# A minibinder against a flagellar basal-body/hook domain protein

The surface that the binder covered was a largely hydrophobic strip along the target's helices, edged with polar residues and ending at a phenylalanine in the C-terminal loop. The target was a flagellar basal-body/hook protein C-terminal domain-containing protein from Alteromonadaceae, and the binder was a 75-residue, three-helix miniprotein. All structures were predicted, and every binding outcome was computed from them rather than measured.

Target sequence: MPNGIENSNLSSALYAGVQGYNQGAEQVTRASIDLASSNNPNRQSPVNINQSAVEIISGTNQAEASARVIKAADETLGTIIDTFA

Starting binder: SILQALKKRMLQRVIDFKKEVENSDAPTKKELLSTADKFIDALEKFVAGDESEEVFEDIINYASQIKDLIIKDAQ

The predicted pose of the binder on its target:
Amino acid sequence: MPNGIENSNLSSALYAGVQGYNQGAEQVTRASIDLASSNNPNRQSPVNINQSAVEIISGTNQAEASARVIKAADETLGTIIDTFA
Amino acid sequence: SILQALKKRMLQRVIDFKKEVENSDAPTKKELLSTADKFIDALEKFVAGDESEEVFEDIINYASQIKDLIIKDAQ
Repeated sequence: MPNGIENSNLSSALYAGVQGYNQGAEQVTRASIDLASSNNPNRQSPVNINQSAVEIISGTNQAEASARVIKAADETLGTIIDTFA
Repeated sequence: SILQALKKRMLQRVIDFKKEVENSDAPTKKELLSTADKFIDALEKFVAGDESEEVFEDIINYASQIKDLIIKDAQ
């Protein structure tokens, strides 16, 4: 592993990946709750349904992209350890 | 969750690594075992929900220290 800048980049990438995953997952959760509440007779609006659908899609995409960053960090750890064996 | 599964896999990798070091004749064995213990501690915090920058810095720093020790032993 190179020193200094690359360790800082990897730490920053892991932090961003975990934060991005949590943010994406929370967005999906909130948008799903909002969509489920569209059965409320007081709040039937095509704008709310469309907005919720977009937020589910974008939150899912963010969570999936972020999970790939975290998985890359995990695989880097595996590569380091496999060098020992 | 996917995140929690990845955290646990990272922890298990270092646990398994420590076992391999215990069974080895690596020149830096004592340093490898000590660093692995600190790495496991940081990863246990991560699994338990500590997602602070301090924990991420520890994870990356201990991974880097293990890499440097492995390279040193290979020389």

Each candidate carried a single swap in the working design, meaning the best binder up to that point. Target residues are labelled as such, and all others belong to the binder.

## 1. E20K

In the predictions, the E20K mutant looked like an improvement. This helix 1 position lay against target F84 as either glutamate or lysine, so the contacts alone did not explain the gain. A positive charge may have been better suited to the nearby C terminus of the modelled target chain. K20 entered the working design.

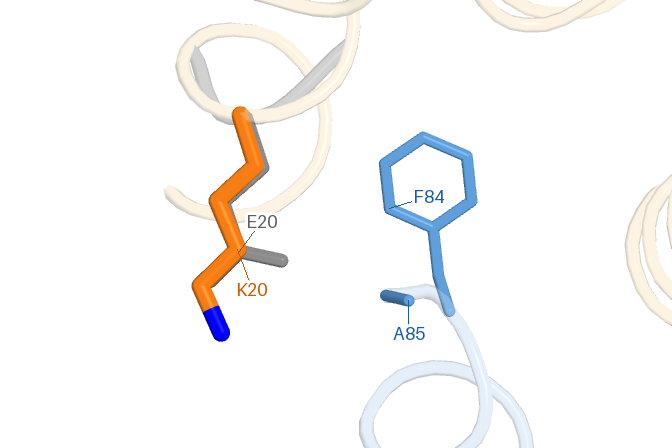
E20K beside target F84 and A85, with the old side chain in gray, the new one in orange and target residues in blue. Throughout, dashed lines are the polar contacts of just the one model drawn; the description keeps to bonds found in a majority of the models.

## 2. L6R

L6R was flagged for a large predicted loss of affinity. On helix 1, L6 rested on target I70 and K71. Arginine kept both contacts and added a salt bridge to target D74, but brought its positive charge close to target K71. Elsewhere, L32 lost target F84 and binder I70 lost target I80. Charge repulsion and the loss of a compact hydrophobic side chain probably outweighed the salt bridge. L6 stayed.

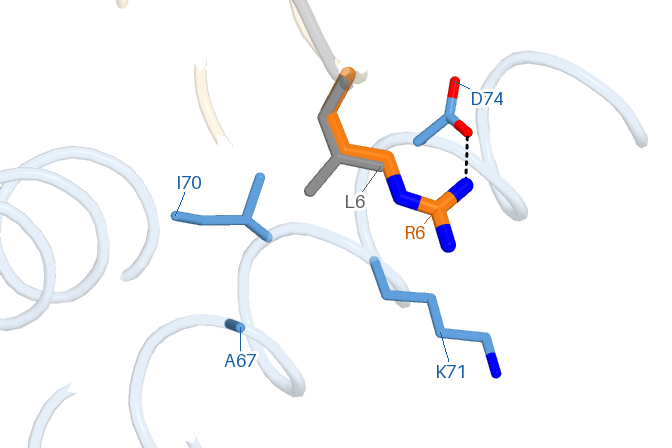
L6R with target A67, I70, K71 and D74.

## 3. K20T

K20T was predicted to make the binder less potent at binding than the working design. Threonine still touched target F84, and R13 gained packing against target D74, so no lost contact accounted for the drop. With lysine ranked above both glutamate and threonine, its reach or positive charge seemed useful here. K20 was retained.

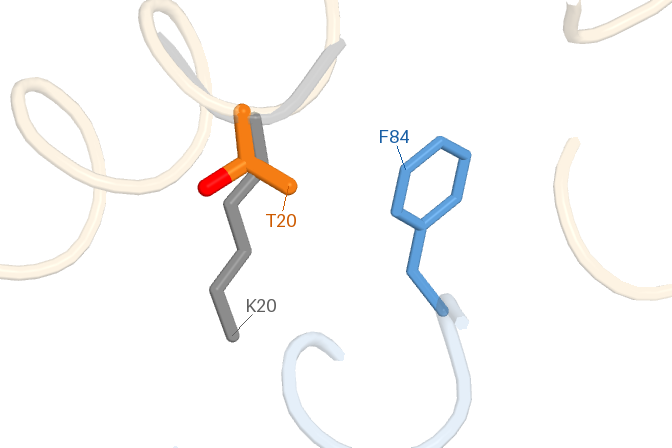
K20T next to target F84.

## 4. F17N

Set against the working design, the F17N variant was a far weaker binder in the models. The F17 ring extended from helix 1 to cover target I81 and F84. With asparagine, the binder could not be placed reliably on the target. A small polar amide was presumably a poor partner for these hydrophobic side chains, and the swap was dropped.

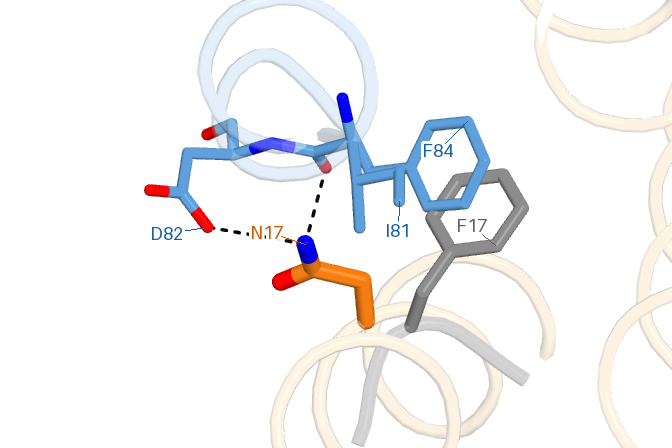
F17N with target I81, D82 and F84.

## 5. N61S

The N61S variant was compared with the working design, and its computed binding was judged equivalent. N61 on helix 3 formed a hydrogen bond with target N7, whereas the shorter serine made no consistent contact. That bond apparently contributed little, perhaps because water could satisfy the same groups. The working design kept N61.

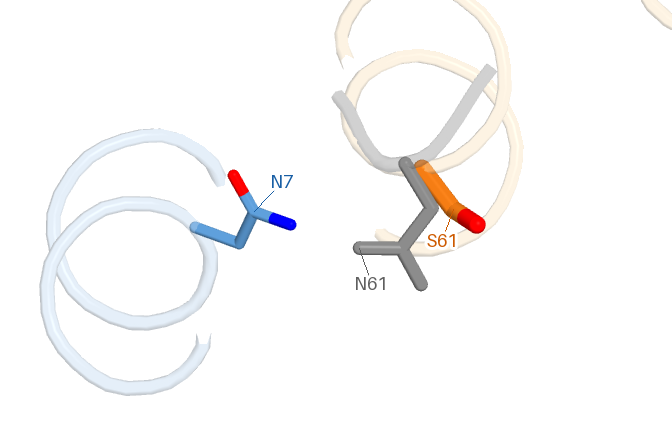
N61S near target N7.

## 6. F17W

The F17W mutant looked like a large step backward for predicted binding. Phenylalanine had fitted against target I81 and F84, but tryptophan gave no dependable model of the complex. Being aromatic and hydrophobic was evidently not enough, and the larger double ring may not have fitted the space. F17 remained.

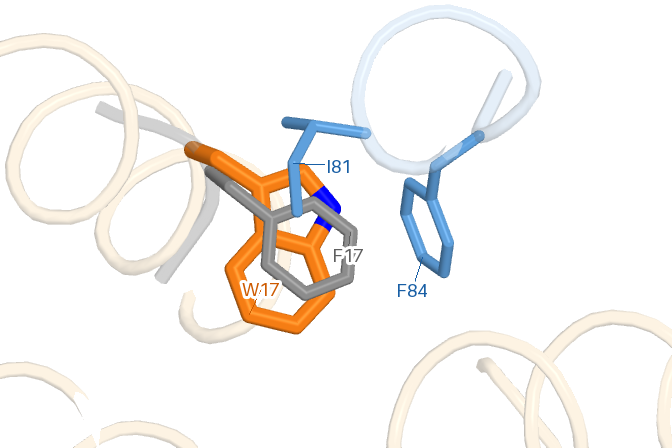
F17W beside target I81 and F84.

## 7. E51F

The calculations flagged E51F for a possible steep affinity loss. E51, in the loop before helix 3, leaned on target V18 and hydrogen-bonded to target N22. Phenylalanine left the binding arrangement uncertain, so its contacts could not be read. Its side chain could not supply that hydrogen bond, and it may also have disturbed the loop. The swap was set aside.

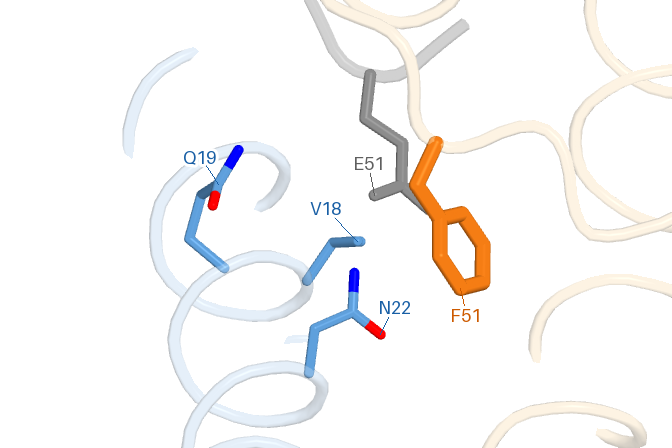
E51F with target V18, Q19 and N22.

## 8. E53L

E53L was expected to render the binder more potent at binding the target. On helix 3, E53 only grazed target S12 and Y15, while leucine settled against target S11 and Y15. K20 also gained a hydrogen bond to the backbone of target F84. A nonpolar side chain plausibly suited the tyrosine ring better than a carboxylate did. L53 joined K20 in the working design.

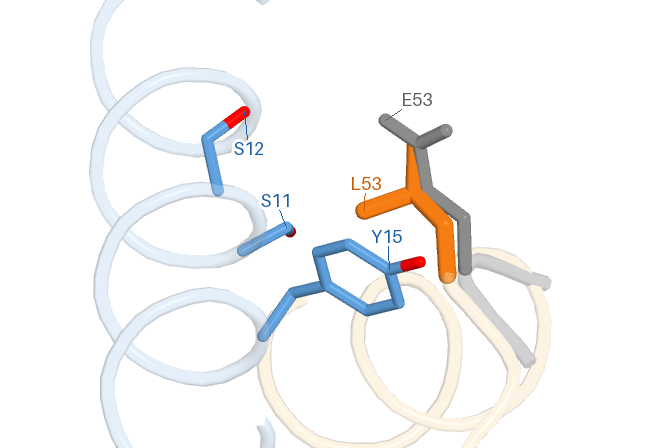
E53L with target S11, S12 and Y15.

## 9. I66W

The I66W variant was modelled as a weaker binder than the working design. I66 on helix 3 made only glancing contact with target I80. Tryptophan reached target I81, but the hydrogen bond from K20 to the backbone of target F84 disappeared. The added bulk may have nudged the target's tail out of position. I66 was kept.

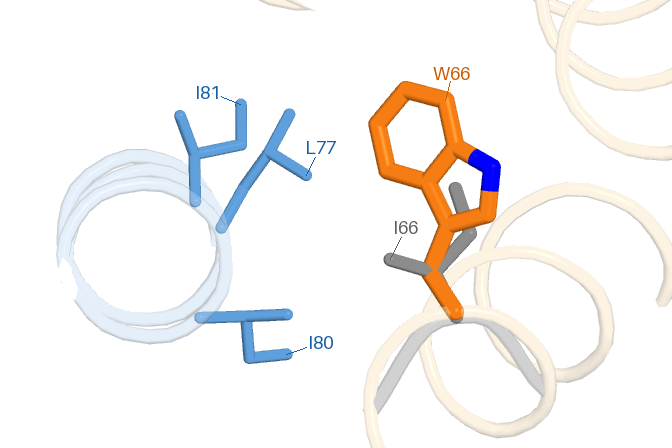
I66W with target L77, I80 and I81.

## 10. M10L

When M10L was assessed against the working design, its predicted binding was judged far worse. M10 on helix 1 lay across target D74 and L77. Leucine met target A73 instead, and the binder shifted: L3 left target V18, Y21 and I70 for target A63, S66 and A67. Methionine's flexible, unbranched chain probably allowed a fit that branched leucine could not reproduce. M10 stayed.

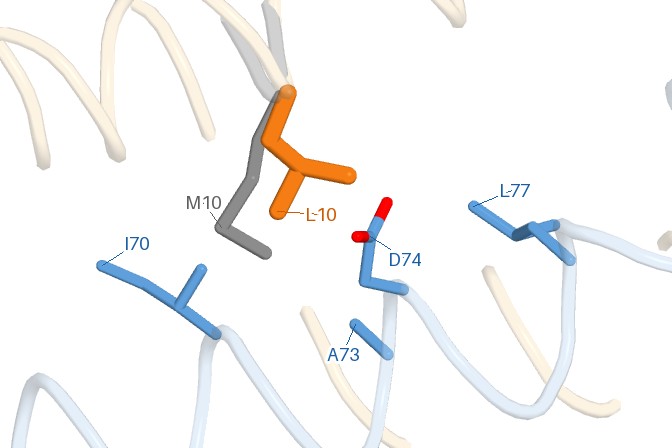
M10L with target I70, A73, D74 and L77, the old binder overlaid on the new pose.

## 11. I60T

The I60T mutant looked like a wash in the predictions. Threonine touched target N7, L10 and S11 from helix 3, just as isoleucine had. L53 and E57 both lost contact with target S11, and K20 lost its hydrogen bond to the target backbone, at no evident net cost. This suggested that position 60 did not need a large hydrophobic side chain. The swap was not carried forward.

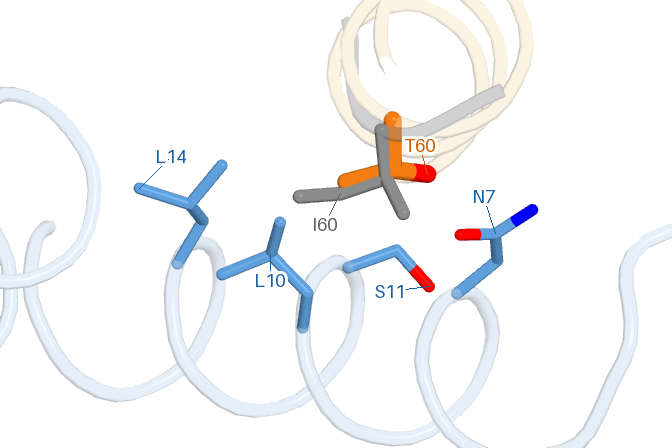
I60T with target N7, L10, S11 and L14.

## 12. S1W

S1W drew a flag for a large computed drop in affinity. The binder's N-terminal serine only brushed target Y21, yet putting tryptophan there left no trustworthy bound arrangement. So faint a contact did not explain the result, although the bulky ring might have interfered with the seating of neighbouring I2 and L3 on that tyrosine. S1 was retained.

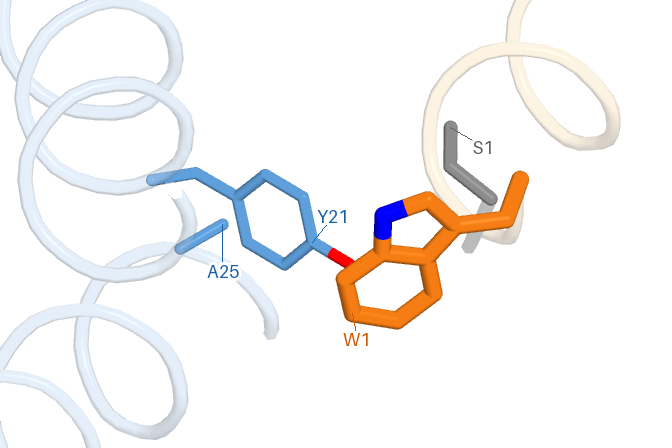
S1W near target Y21 and A25.

## 13. F56Y

F56Y was predicted to leave the binder much less potent at binding. F56 on helix 3 sat among target S11, L14, Y15 and V18, and tyrosine kept all but the serine. M10 and F46 gained contact with target L14, and R13 added packing on target D74. Meanwhile, V14 lost target L77, L53 lost target S11 and K20 lost its bond to the target backbone. The added hydroxyl may have been hard to accommodate in this mostly nonpolar patch. F56 remained.

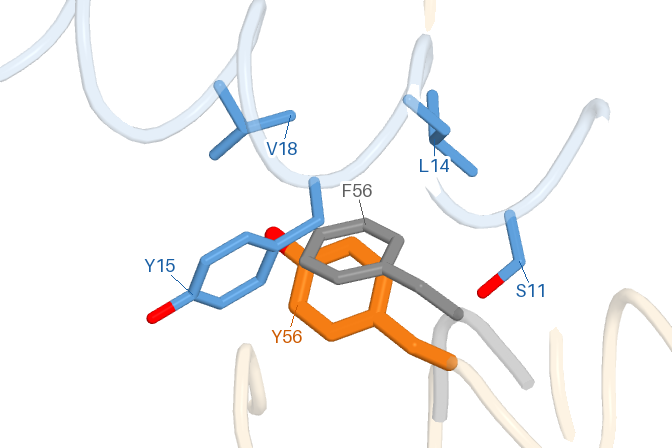
F56Y among target S11, L14, Y15 and V18.

## 14. F17H

Beside the working design, the F17H variant was a much weaker predicted binder. Histidine still contacted target I81 and F84, but other helix 1 contacts changed. R13 gained a salt bridge to target D82, R9 lost its packing on target D74, and both R13 and V14 came off target L77. Together with the asparagine and tryptophan results, this implied a need for both the size and the nonpolar character of phenylalanine, which was kept.

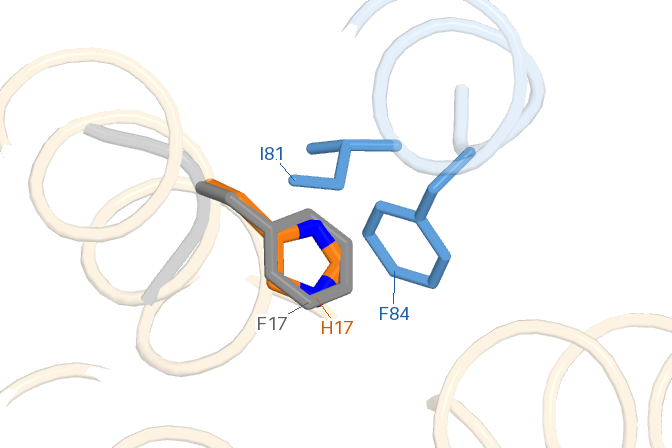
F17H beside target I81 and F84.

## 15. V21M

The V21M variant was weighed against the working design, and its modelled binding was judged far worse. V21 on helix 1 was one of the residues surrounding target F84. With methionine, the prediction did not settle on a credible complex. The longer side chain may have crowded the space that the target's ring occupied. V21 stayed.

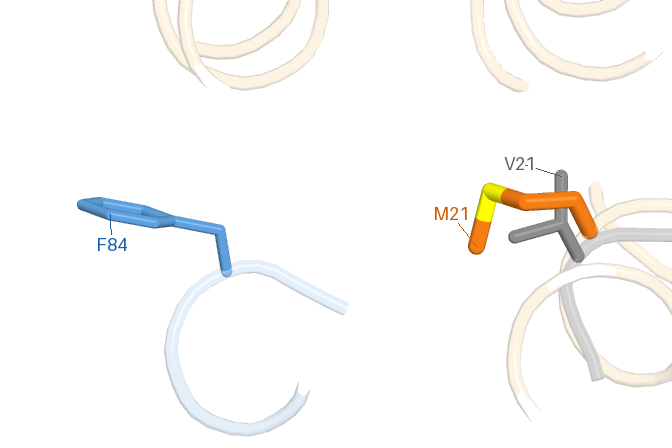
V21M next to target F84.

## 16. I60G

The I60G mutant looked like a step forward for predicted binding. Glycine only skimmed target N7, L10 and S11, where isoleucine had packed, while M10 and I59 gained contact with target L14. L3 lost target I70, and L53 lost target S11 and Y15. Removing the side chain may have let the helices close around target L14, something that threonine, branched like isoleucine, would not have allowed. G60 joined K20 and L53 in the working design.

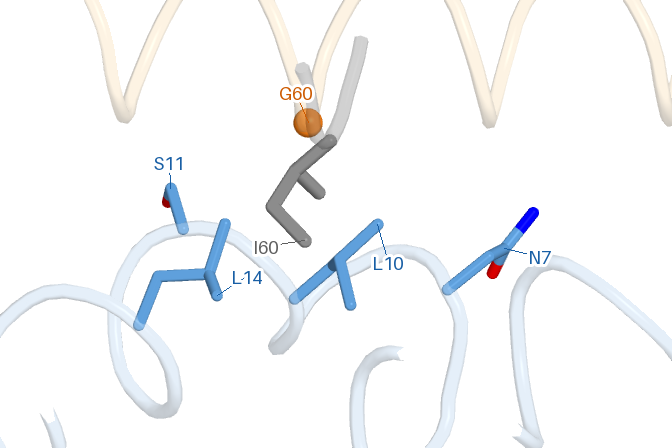
I60G with target N7, L10, S11 and L14.

## 17. F56S

F56S was flagged as making little difference to predicted affinity. In place of the ring's contacts with target S11, L14, Y15 and V18, serine touched target Y15 and made a backbone hydrogen bond to target S11. L53 regained target Y15, while I2 lost target Y21. The new contacts may have offset the lost packing. Tyrosine's penalty thus seemed more a matter of bulk than of polarity alone, although it had been tested before G60 was present. The working design kept F56.

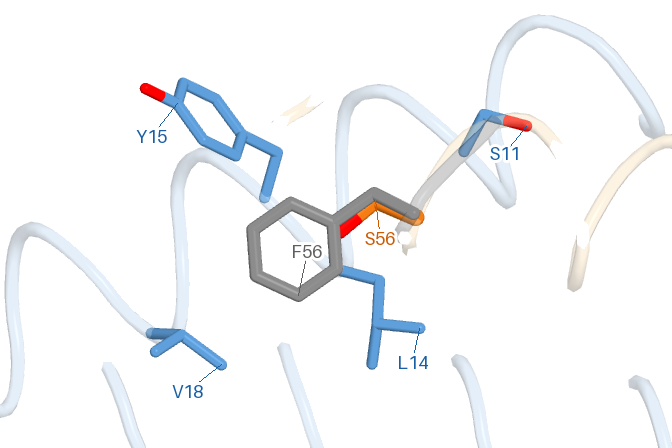
F56S among target S11, L14, Y15 and V18.

## 18. K67D

K67D was expected to leave the binder about equally potent at binding. Lysine and aspartate both rested against target I80 from helix 3. Since reversing the charge mattered so little, this contact probably did not depend on electrostatics. K67 was retained.

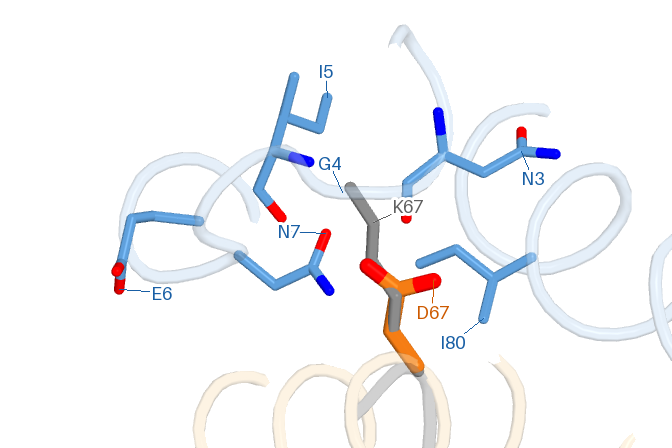
K67D with target N3, G4, I5, E6, N7 and I80.

## 19. S64N

The S64N variant was computed to bind about as well as the working design. S64 on helix 3 scarcely reached target N7, and the longer asparagine made fuller contact with it. Extra contact at this polar edge apparently added little, and the swap was not adopted.

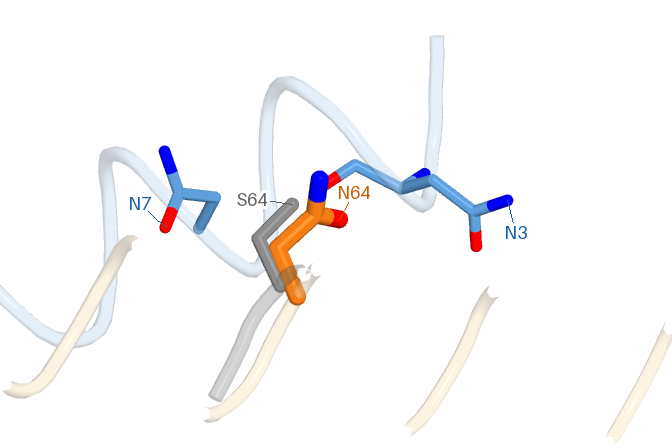
S64N near target N3 and N7.

## The final design

The best design overall was candidate 16, which carried E20K, E53L and I60G. Its predicted binding ranked far above that of the starting binder, and its interface was modelled with confidence.

Final binder: SILQALKKRMLQRVIDFKKKVENSDAPTKKELLSTADKFIDALEKFVAGDESLEVFEDIGNYASQIKDLIIKDAQ

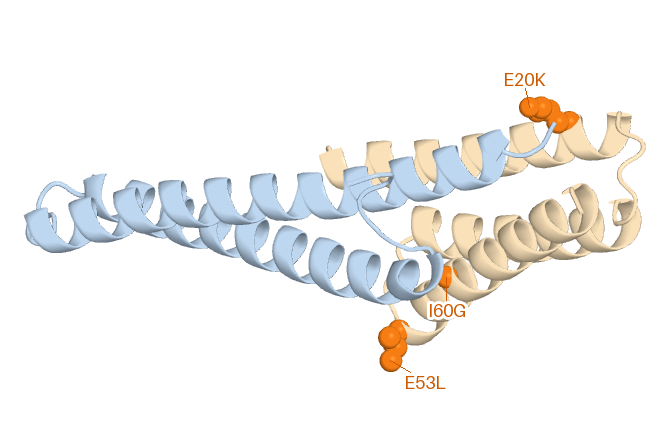
The whole final complex, with the target in pale blue, the binder in pale orange and the side chains that differ from the start as orange spheres.

## What this target wanted from a binder

The predictions favored a closely fitted hydrophobic face on helix 1. This meant leucine at 6 against target I70 and K71, methionine at 10 against target L14, D74 and L77, phenylalanine at 17 against target I81 and F84, and compact valine at 21 beside target F84. Lysine was the best of the residues compared at 20. R9 and R13 formed salt bridges to target D74, though neither was tested by a swap.

Along the target's N-terminal helix, the models preferred glutamate to phenylalanine at 51, near target N22, and glycine at 60. Leucine outranked glutamate at 53, although its packing did not persist in the final complex. With G60 present, position 56 accepted phenylalanine or serine. The polar swaps at 61, 64 and 67 made little difference.

The predictions argued against added bulk at 1, 21, 56 and 66, arginine beside target K71, and every replacement tried for M10 or F17. Even conservative swaps could be costly on this surface, where the shape of a side chain appeared to matter more than added hydrophobic area.